Substitutions in a minibinder against the UPF0125 protein WM2015_1838

A phenylalanine, the only one in its chain, sits in a surface loop of the UPF0125 protein WM2015_1838 from Gammaproteobacteria. That protein is our target, and the site runs from this loop across neighboring strands to a helix. The binder has 63 residues and three helices. Every structure and outcome described here comes from computation rather than measurement.

Target sequence: MVADSSYIAVEVVAGSAEAQQLVSLKLPAGATVAEAVALARLDERLPELGLDPECVGIFGKRCRPEQMLSDGDRVELYRPLRADPKVVRRELAELAKAQKAAEKKGPASDQGS

Starting binder: QPDWEPAQAVLAEFLIMVKNGDLKRDRLERLIKELERLKKEYGDEDAKEFADKLIKAVEAAMR

The binder's helix 1 lies along the target's strands, helix 2 faces the loop carrying F59, and helix 3 meets the target's helix around L92 and L95. Each trial alters the best design so far, and substitutions always refer to the binder.

Trial 1 is A9M/R63N. A9, in helix 1, rests against the target's E76 and Y78, while the terminal R63 shares a backbone hydrogen bond with the target's D110. Relative to the starting design, predicted binding deteriorates sharply. No reliable bound arrangement emerges. Methionine may be too long for the space alanine fills, though either substitution could be responsible.

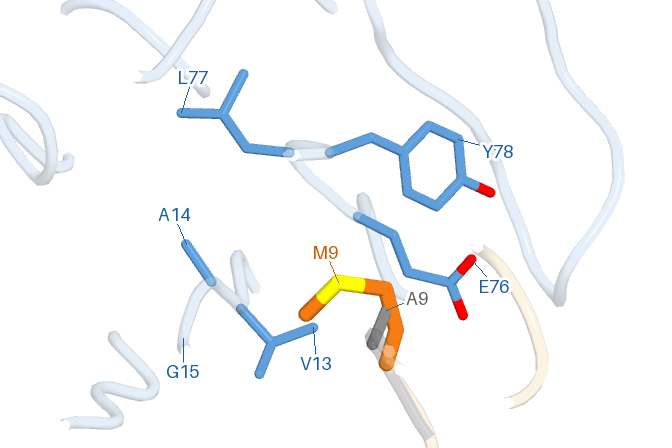
A9M near the target's E76 and Y78, with the old side chain gray, the new one orange and target residues blue. The close-ups each come from a single predicted structure, whose polar contacts are dashed; the text counts only contacts that most of the models share.

Trial 2 is Q8E/L23R. Q8, in helix 1, only grazes the target's R79, L81, V87 and E91, and the loop residue L23 touches its A102. The predicted effect on binding is favorable, and both substitutions are kept. E8 forms a salt bridge with the target's R79 and contacts S16 and E91, while R23 finds no lasting partner. The new charge pair plausibly outweighs repulsion from E91.

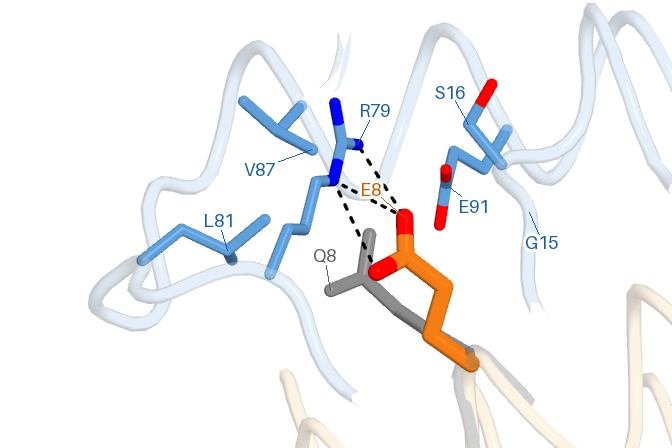
Q8E with the target's S16, R79 and E91.

Trial 3 is E5G. E5, early in helix 1, makes a salt bridge with the target's R62 and lies against its Y78. The substitution is classed as affinity-enhancing in the prediction and is carried forward. Glycine merely brushes Y78, and the binder's W4 loses contact with the target's L81. These losses do not explain the gain, but they show that a modelled salt bridge can be dispensable.

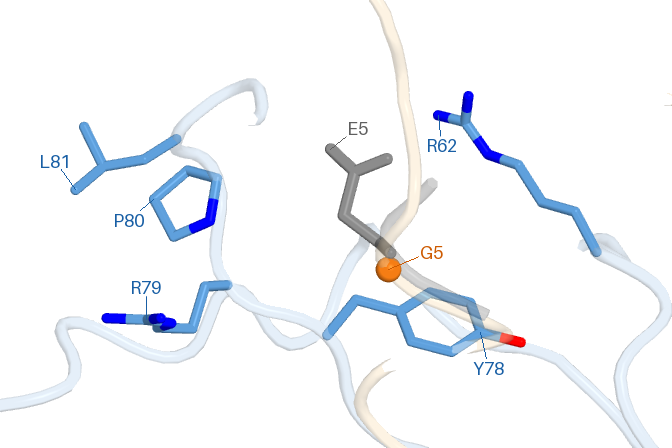
E5G with the target's R62, Y78 and L81.

Trial 4 is E13T/R63Q. E13, in helix 1, pairs with the target's R74 but sits near its negatively charged E11. R63 by now has no stable contact. Against the best design so far, predicted binding improves, and both are retained. T13 lies against R74 and hydrogen-bonds to it, while Q63 stays free. A neutral hydroxyl probably suits this spot because it engages the arginine without repelling the glutamate.

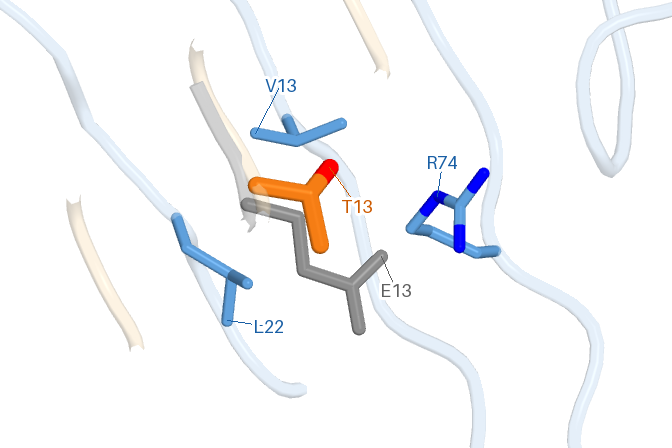
E13T with the target's V13, L22 and R74.

Trial 5 is D3N/A57R. D3, in the opening loop, forms a salt bridge with the target's R62, and A57, in helix 3, touches its L95. The computed effect on binding is neutral, so neither is adopted. N3 gives up the bridge. R57 reaches the target's L95, A96 and Q99, but the binder's F14 loses L95. Gains and losses may simply cancel.

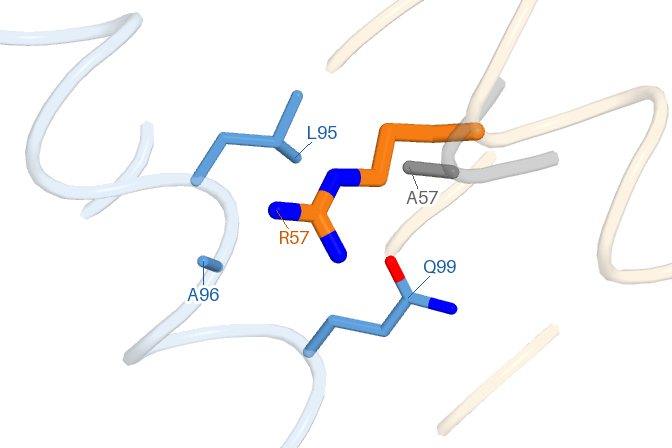
A57R with the target's L95, A96 and Q99.

Trial 6 is Q1S/D46L. Q1 touches the target's R82, while D46, in helix 3, contacts its P85 and pairs with R89. The prediction classes this mutant as affinity-enhancing, and both substitutions stay. L46 nestles against the target's P85, V88 and R89. S1 adds a hydrogen bond to R82 through its backbone, and the binder's P2 and W4 gain backbone hydrogen bonds with the target's A83 and L81. Leucine suits a largely nonpolar patch, though the better-anchored N-terminus may matter as much.

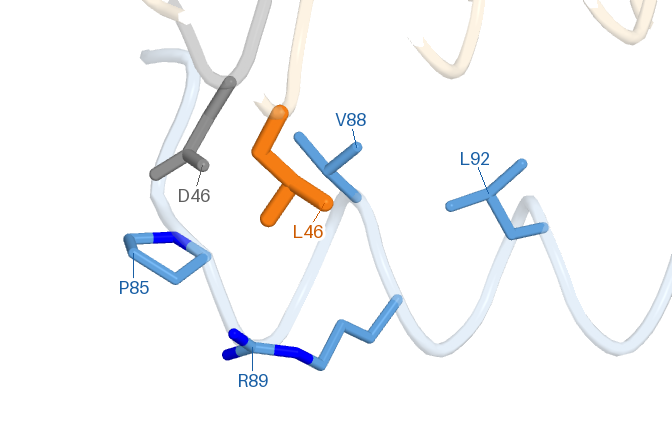
D46L with the target's P85, V88 and R89.

Trial 7 is E8P/E34L. E8 holds its salt bridge with the target's R79. E34, in helix 2, lies against the target's F59 and pairs with R74, close to the like-charged E76. Predicted binding deteriorates greatly, and the pair is dropped. Both salt bridges disappear, as do the backbone bonds of the binder's P2 and W4, and L34 touches only the target's G60. Proline, lacking an amide hydrogen, may also distort helix 1.

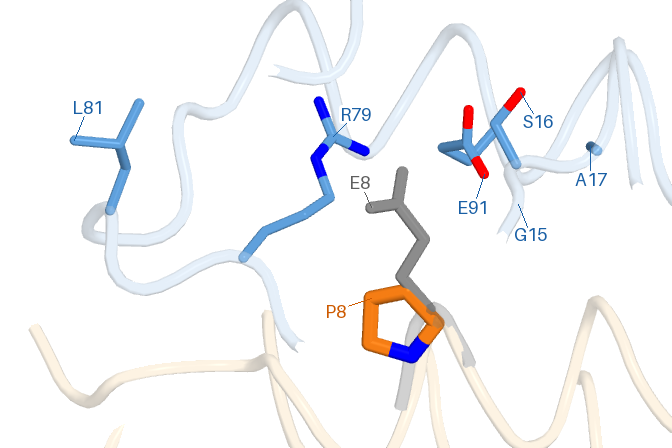
E8P with the target's G15, R79 and E91.

Trial 8 is I16V. I16, in helix 1, covers the target's strand residues Q20, Q21 and L22. The predicted effect on binding is neutral, and isoleucine remains. Valine, one methyl group shorter, keeps Q20 and L22 but misses Q21, which suggests that this contact adds little.

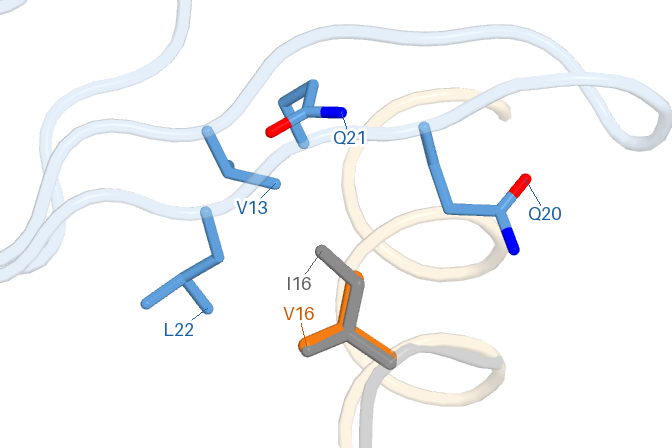
I16V with the target's Q20, Q21 and L22.

Trial 9 is D3E/K53E. D3 still pairs with the target's R62, and K53, in helix 3, leans on its L92. The mutant is classed as affinity-neutral by prediction and is set aside. E3 makes no lasting contact, while E53 still meets L92. A leucine contact uses a side chain's hydrocarbon stem, which may be why the charge can be reversed.

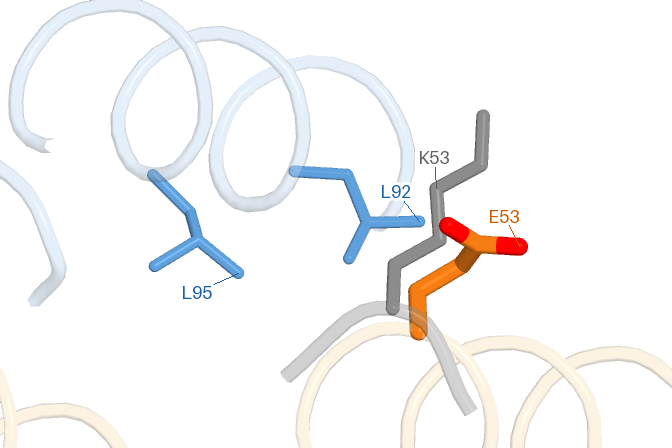
K53E with the target's L92 and L95.

Trial 10 is A9F/L15E. In helix 1, A9 sits against the target's E76 and Y78, and L15 against its A17 and Q20. Predicted binding deteriorates severely, and both are discarded. The model cannot place the binder with confidence. As with methionine, a large residue at position 9 may hold the helix off the strands, although replacing a leucine contact with a charge could also hurt.

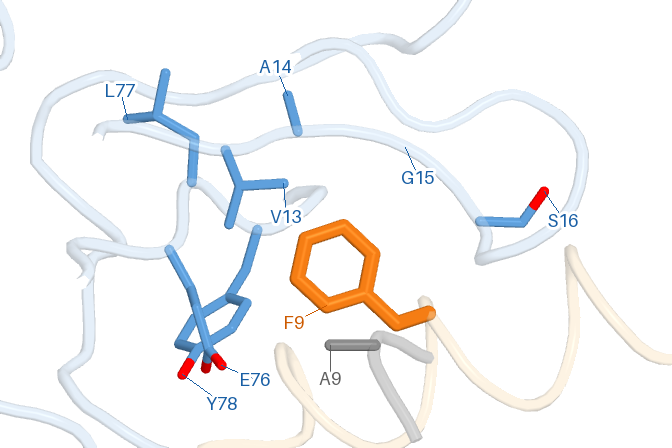
A9F with the target's V13, E76 and Y78.

Trial 11 is D3N/L54Y. D3 has its bridge to the target's R62, and L54, in helix 3, touches its L95. The call on predicted binding is favorable, and both are carried forward. N3 makes only glancing contacts. Y54 spans the target's L92 and L95 and hydrogen-bonds to the backbone of E91, while the binder's L15 and E49 gain the target's E94 and L92, respectively. Tyrosine, offering both a ring and a hydroxyl, is the likelier contributor, but it is not tested alone.

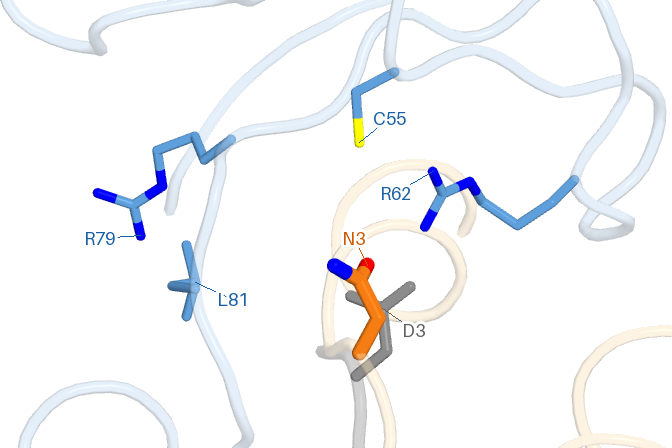
D3N with the target's C55, R62, R79 and L81.

Trial 12 is E34F/R37Y, both in helix 2. E34 contacts the target's F59 and R74, while R37 hydrogen-bonds to the backbone of F59 and lies along K61. The predicted classification is strongly affinity-reducing, so neither is kept. No dependable complex is obtained. Aromatic rings might seem natural beside a phenylalanine, but this loop appears to depend on the polar contacts they replace.

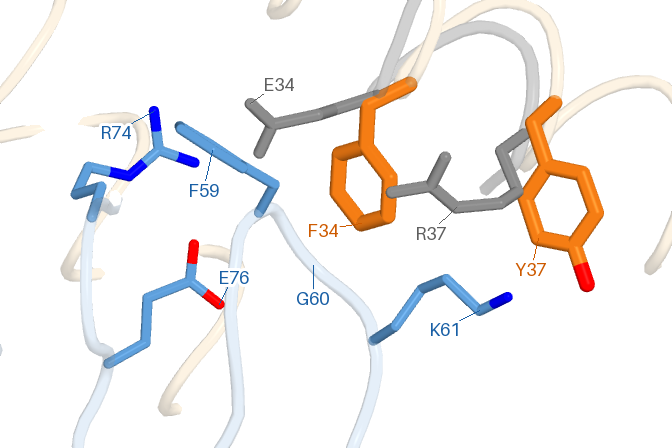
E34F/R37Y laid onto the earlier design's pose, with the target's F59, K61 and R74.

Trial 13 is A12L/F14Y, both in helix 1. A12 touches the target's Q20, and F14 its L95. Computed binding deteriorates markedly, and the pair is rejected. L12 presses into the target's V13 through S16 as well as Q20, and Y14 moves to Q99. The binder shifts, and its W4 loses the target's L81 and R82. The added bulk may displace the helix, so extra contacts at one position need not help the whole.

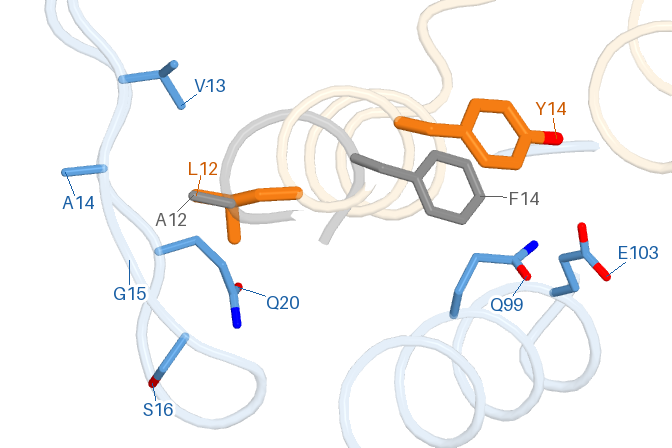
A12L/F14Y with the target's V13, G15, Q20 and Q99.

Trial 14 is E34A/R37K, again at the residues that hold the target's R74 and F59 loop. The predicted effect on binding is strongly unfavorable, and the best design so far stands. A34 and K37 scarcely reach the target's F59 and K61, and the binder's T13 loses its hydrogen bond to R74. Lysine keeps arginine's charge without reproducing its backbone bond, so geometry may matter here, though the loss of E34 could suffice.

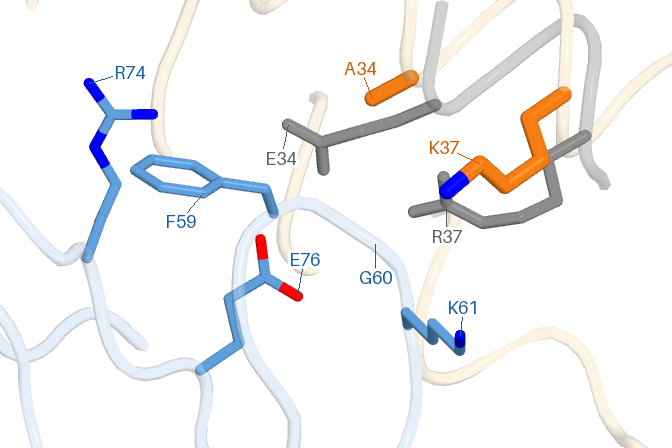
E34A/R37K with the target's F59, K61 and R74.

Trial 15 is G5L/R30W. G5 skims the target's Y78 and L81, while R30, in helix 2, rests on its F59. The mutant is predicted to be strongly affinity-reducing and is not retained. With no trustworthy placement, there are no new contacts to read. Both substitutions add hydrophobic bulk, and either could crowd the interface.

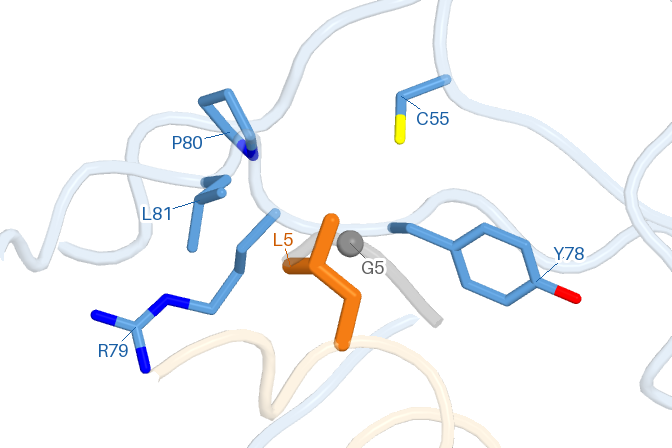
G5L with the target's Y78, P80 and L81.

Trial 16 is W4K/E8G, both in helix 1. W4 contacts the target's L81, R82, A83 and V88, with hydrogen bonds to L81's backbone and to E91. E8 pairs with the target's R79. Predicted binding deteriorates steeply, and both are dropped. Neither new residue makes more than slight contact, the binder moves, and its L46 leaves the target's P85 and V88. Losing the broad indole ring and the salt bridge together probably unmoors this end.

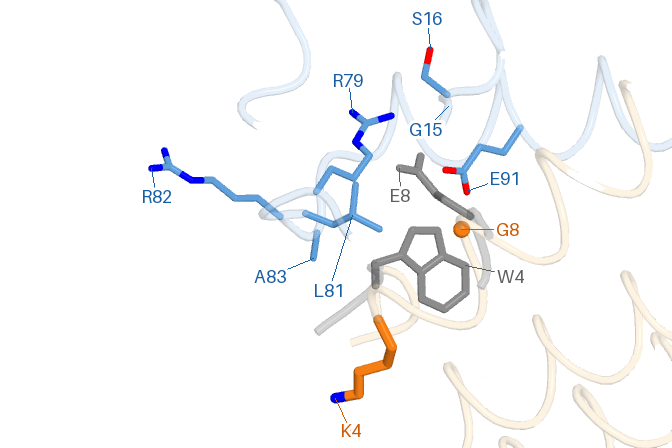
W4K/E8G with the target's R79, L81, A83 and E91.

Trial 17 is A12S/E49V. A12 meets the target's Q20, and E49, in helix 3, its L92. The call on predicted binding is unfavorable, and neither is adopted. S12 still touches Q20, but V49 has no steady partner, and the binder's F14 loses the target's L95. Both new residues favor helices less than those they replace, which may contribute.

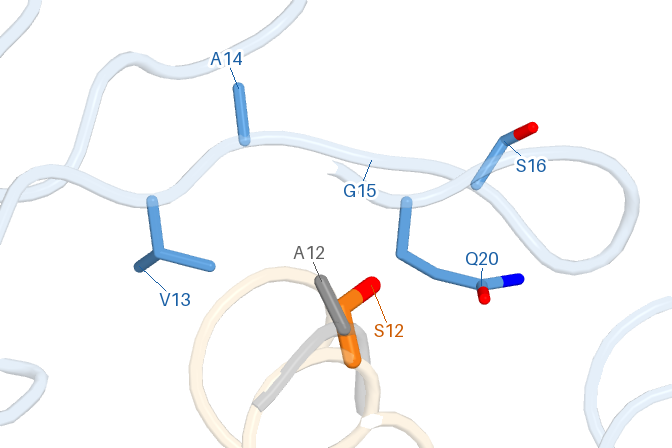
A12S with the target's V13, G15 and Q20.

Trial 18 is A12G/R37D. A12 lies against the target's Q20, and R37 holds the backbone of F59 beside K61. The prediction classes the mutant as strongly affinity-reducing, and it is discarded. Both new residues make only faint contact, and the binder shifts, pulling its W4 from the target's L81 and R82. Glycine may loosen the helix, while aspartate cannot donate arginine's hydrogen bond and shows no pairing with K61.

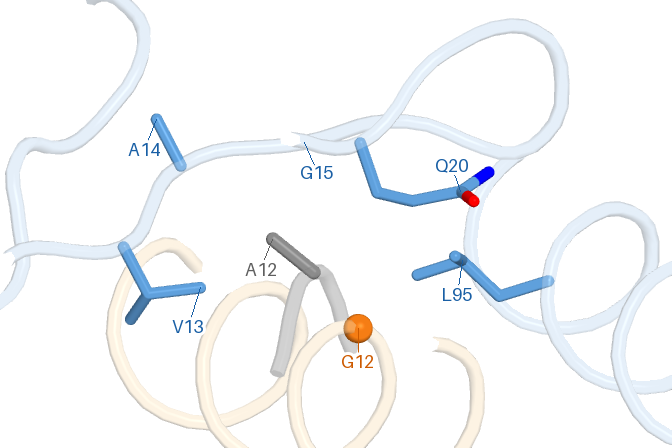
A12G with the target's V13, G15, Q20 and L95.

The overall best is the design from trial 11, carrying Q1S/D3N/E5G/Q8E/E13T/L23R/D46L/L54Y/R63Q. It is predicted to bind far better than the starting design, with a confidently modelled interface.

Final binder: SPNWGPAEAVLATFLIMVKNGDRKRDRLERLIKELERLKKEYGDELAKEFADKYIKAVEAAMQ

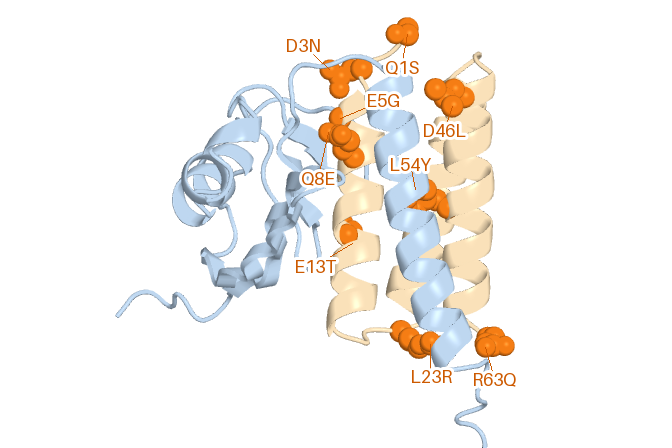
The final complex, with the target pale blue, the binder pale orange and side chains that differ from the start as orange spheres.

Most substitutions come in pairs, so preferences at single positions remain inferences. Along the binder's helix 1, the predictions favor tryptophan at position 4 against the target's L81 to V88 stretch, glutamate at 8 for its R79, and neutral threonine at 13 for its R74. They favor glycine at 5 and alanine at 9 and 12, where the helix runs close to the target. Either isoleucine or valine serves at 16.

In the binder's helix 2, the predictions favor keeping R30, E34 and R37, which meet the target's F59 with side-chain packing and a backbone hydrogen bond while pairing with its R74. In helix 3, they favor nonpolar surface against the target's helix, with leucine at 46 for P85 and V88 and tyrosine at 54 for L92 and L95. Binder positions 3, 53 and 57 appear tolerant.

The predictions argue against bulk at binder positions 5, 9 and 12, proline or glycine at 8, serine or glycine at 12, and loss of the tryptophan at 4. They also argue against trading the charged residues around the target's F59 for hydrophobic or shorter ones.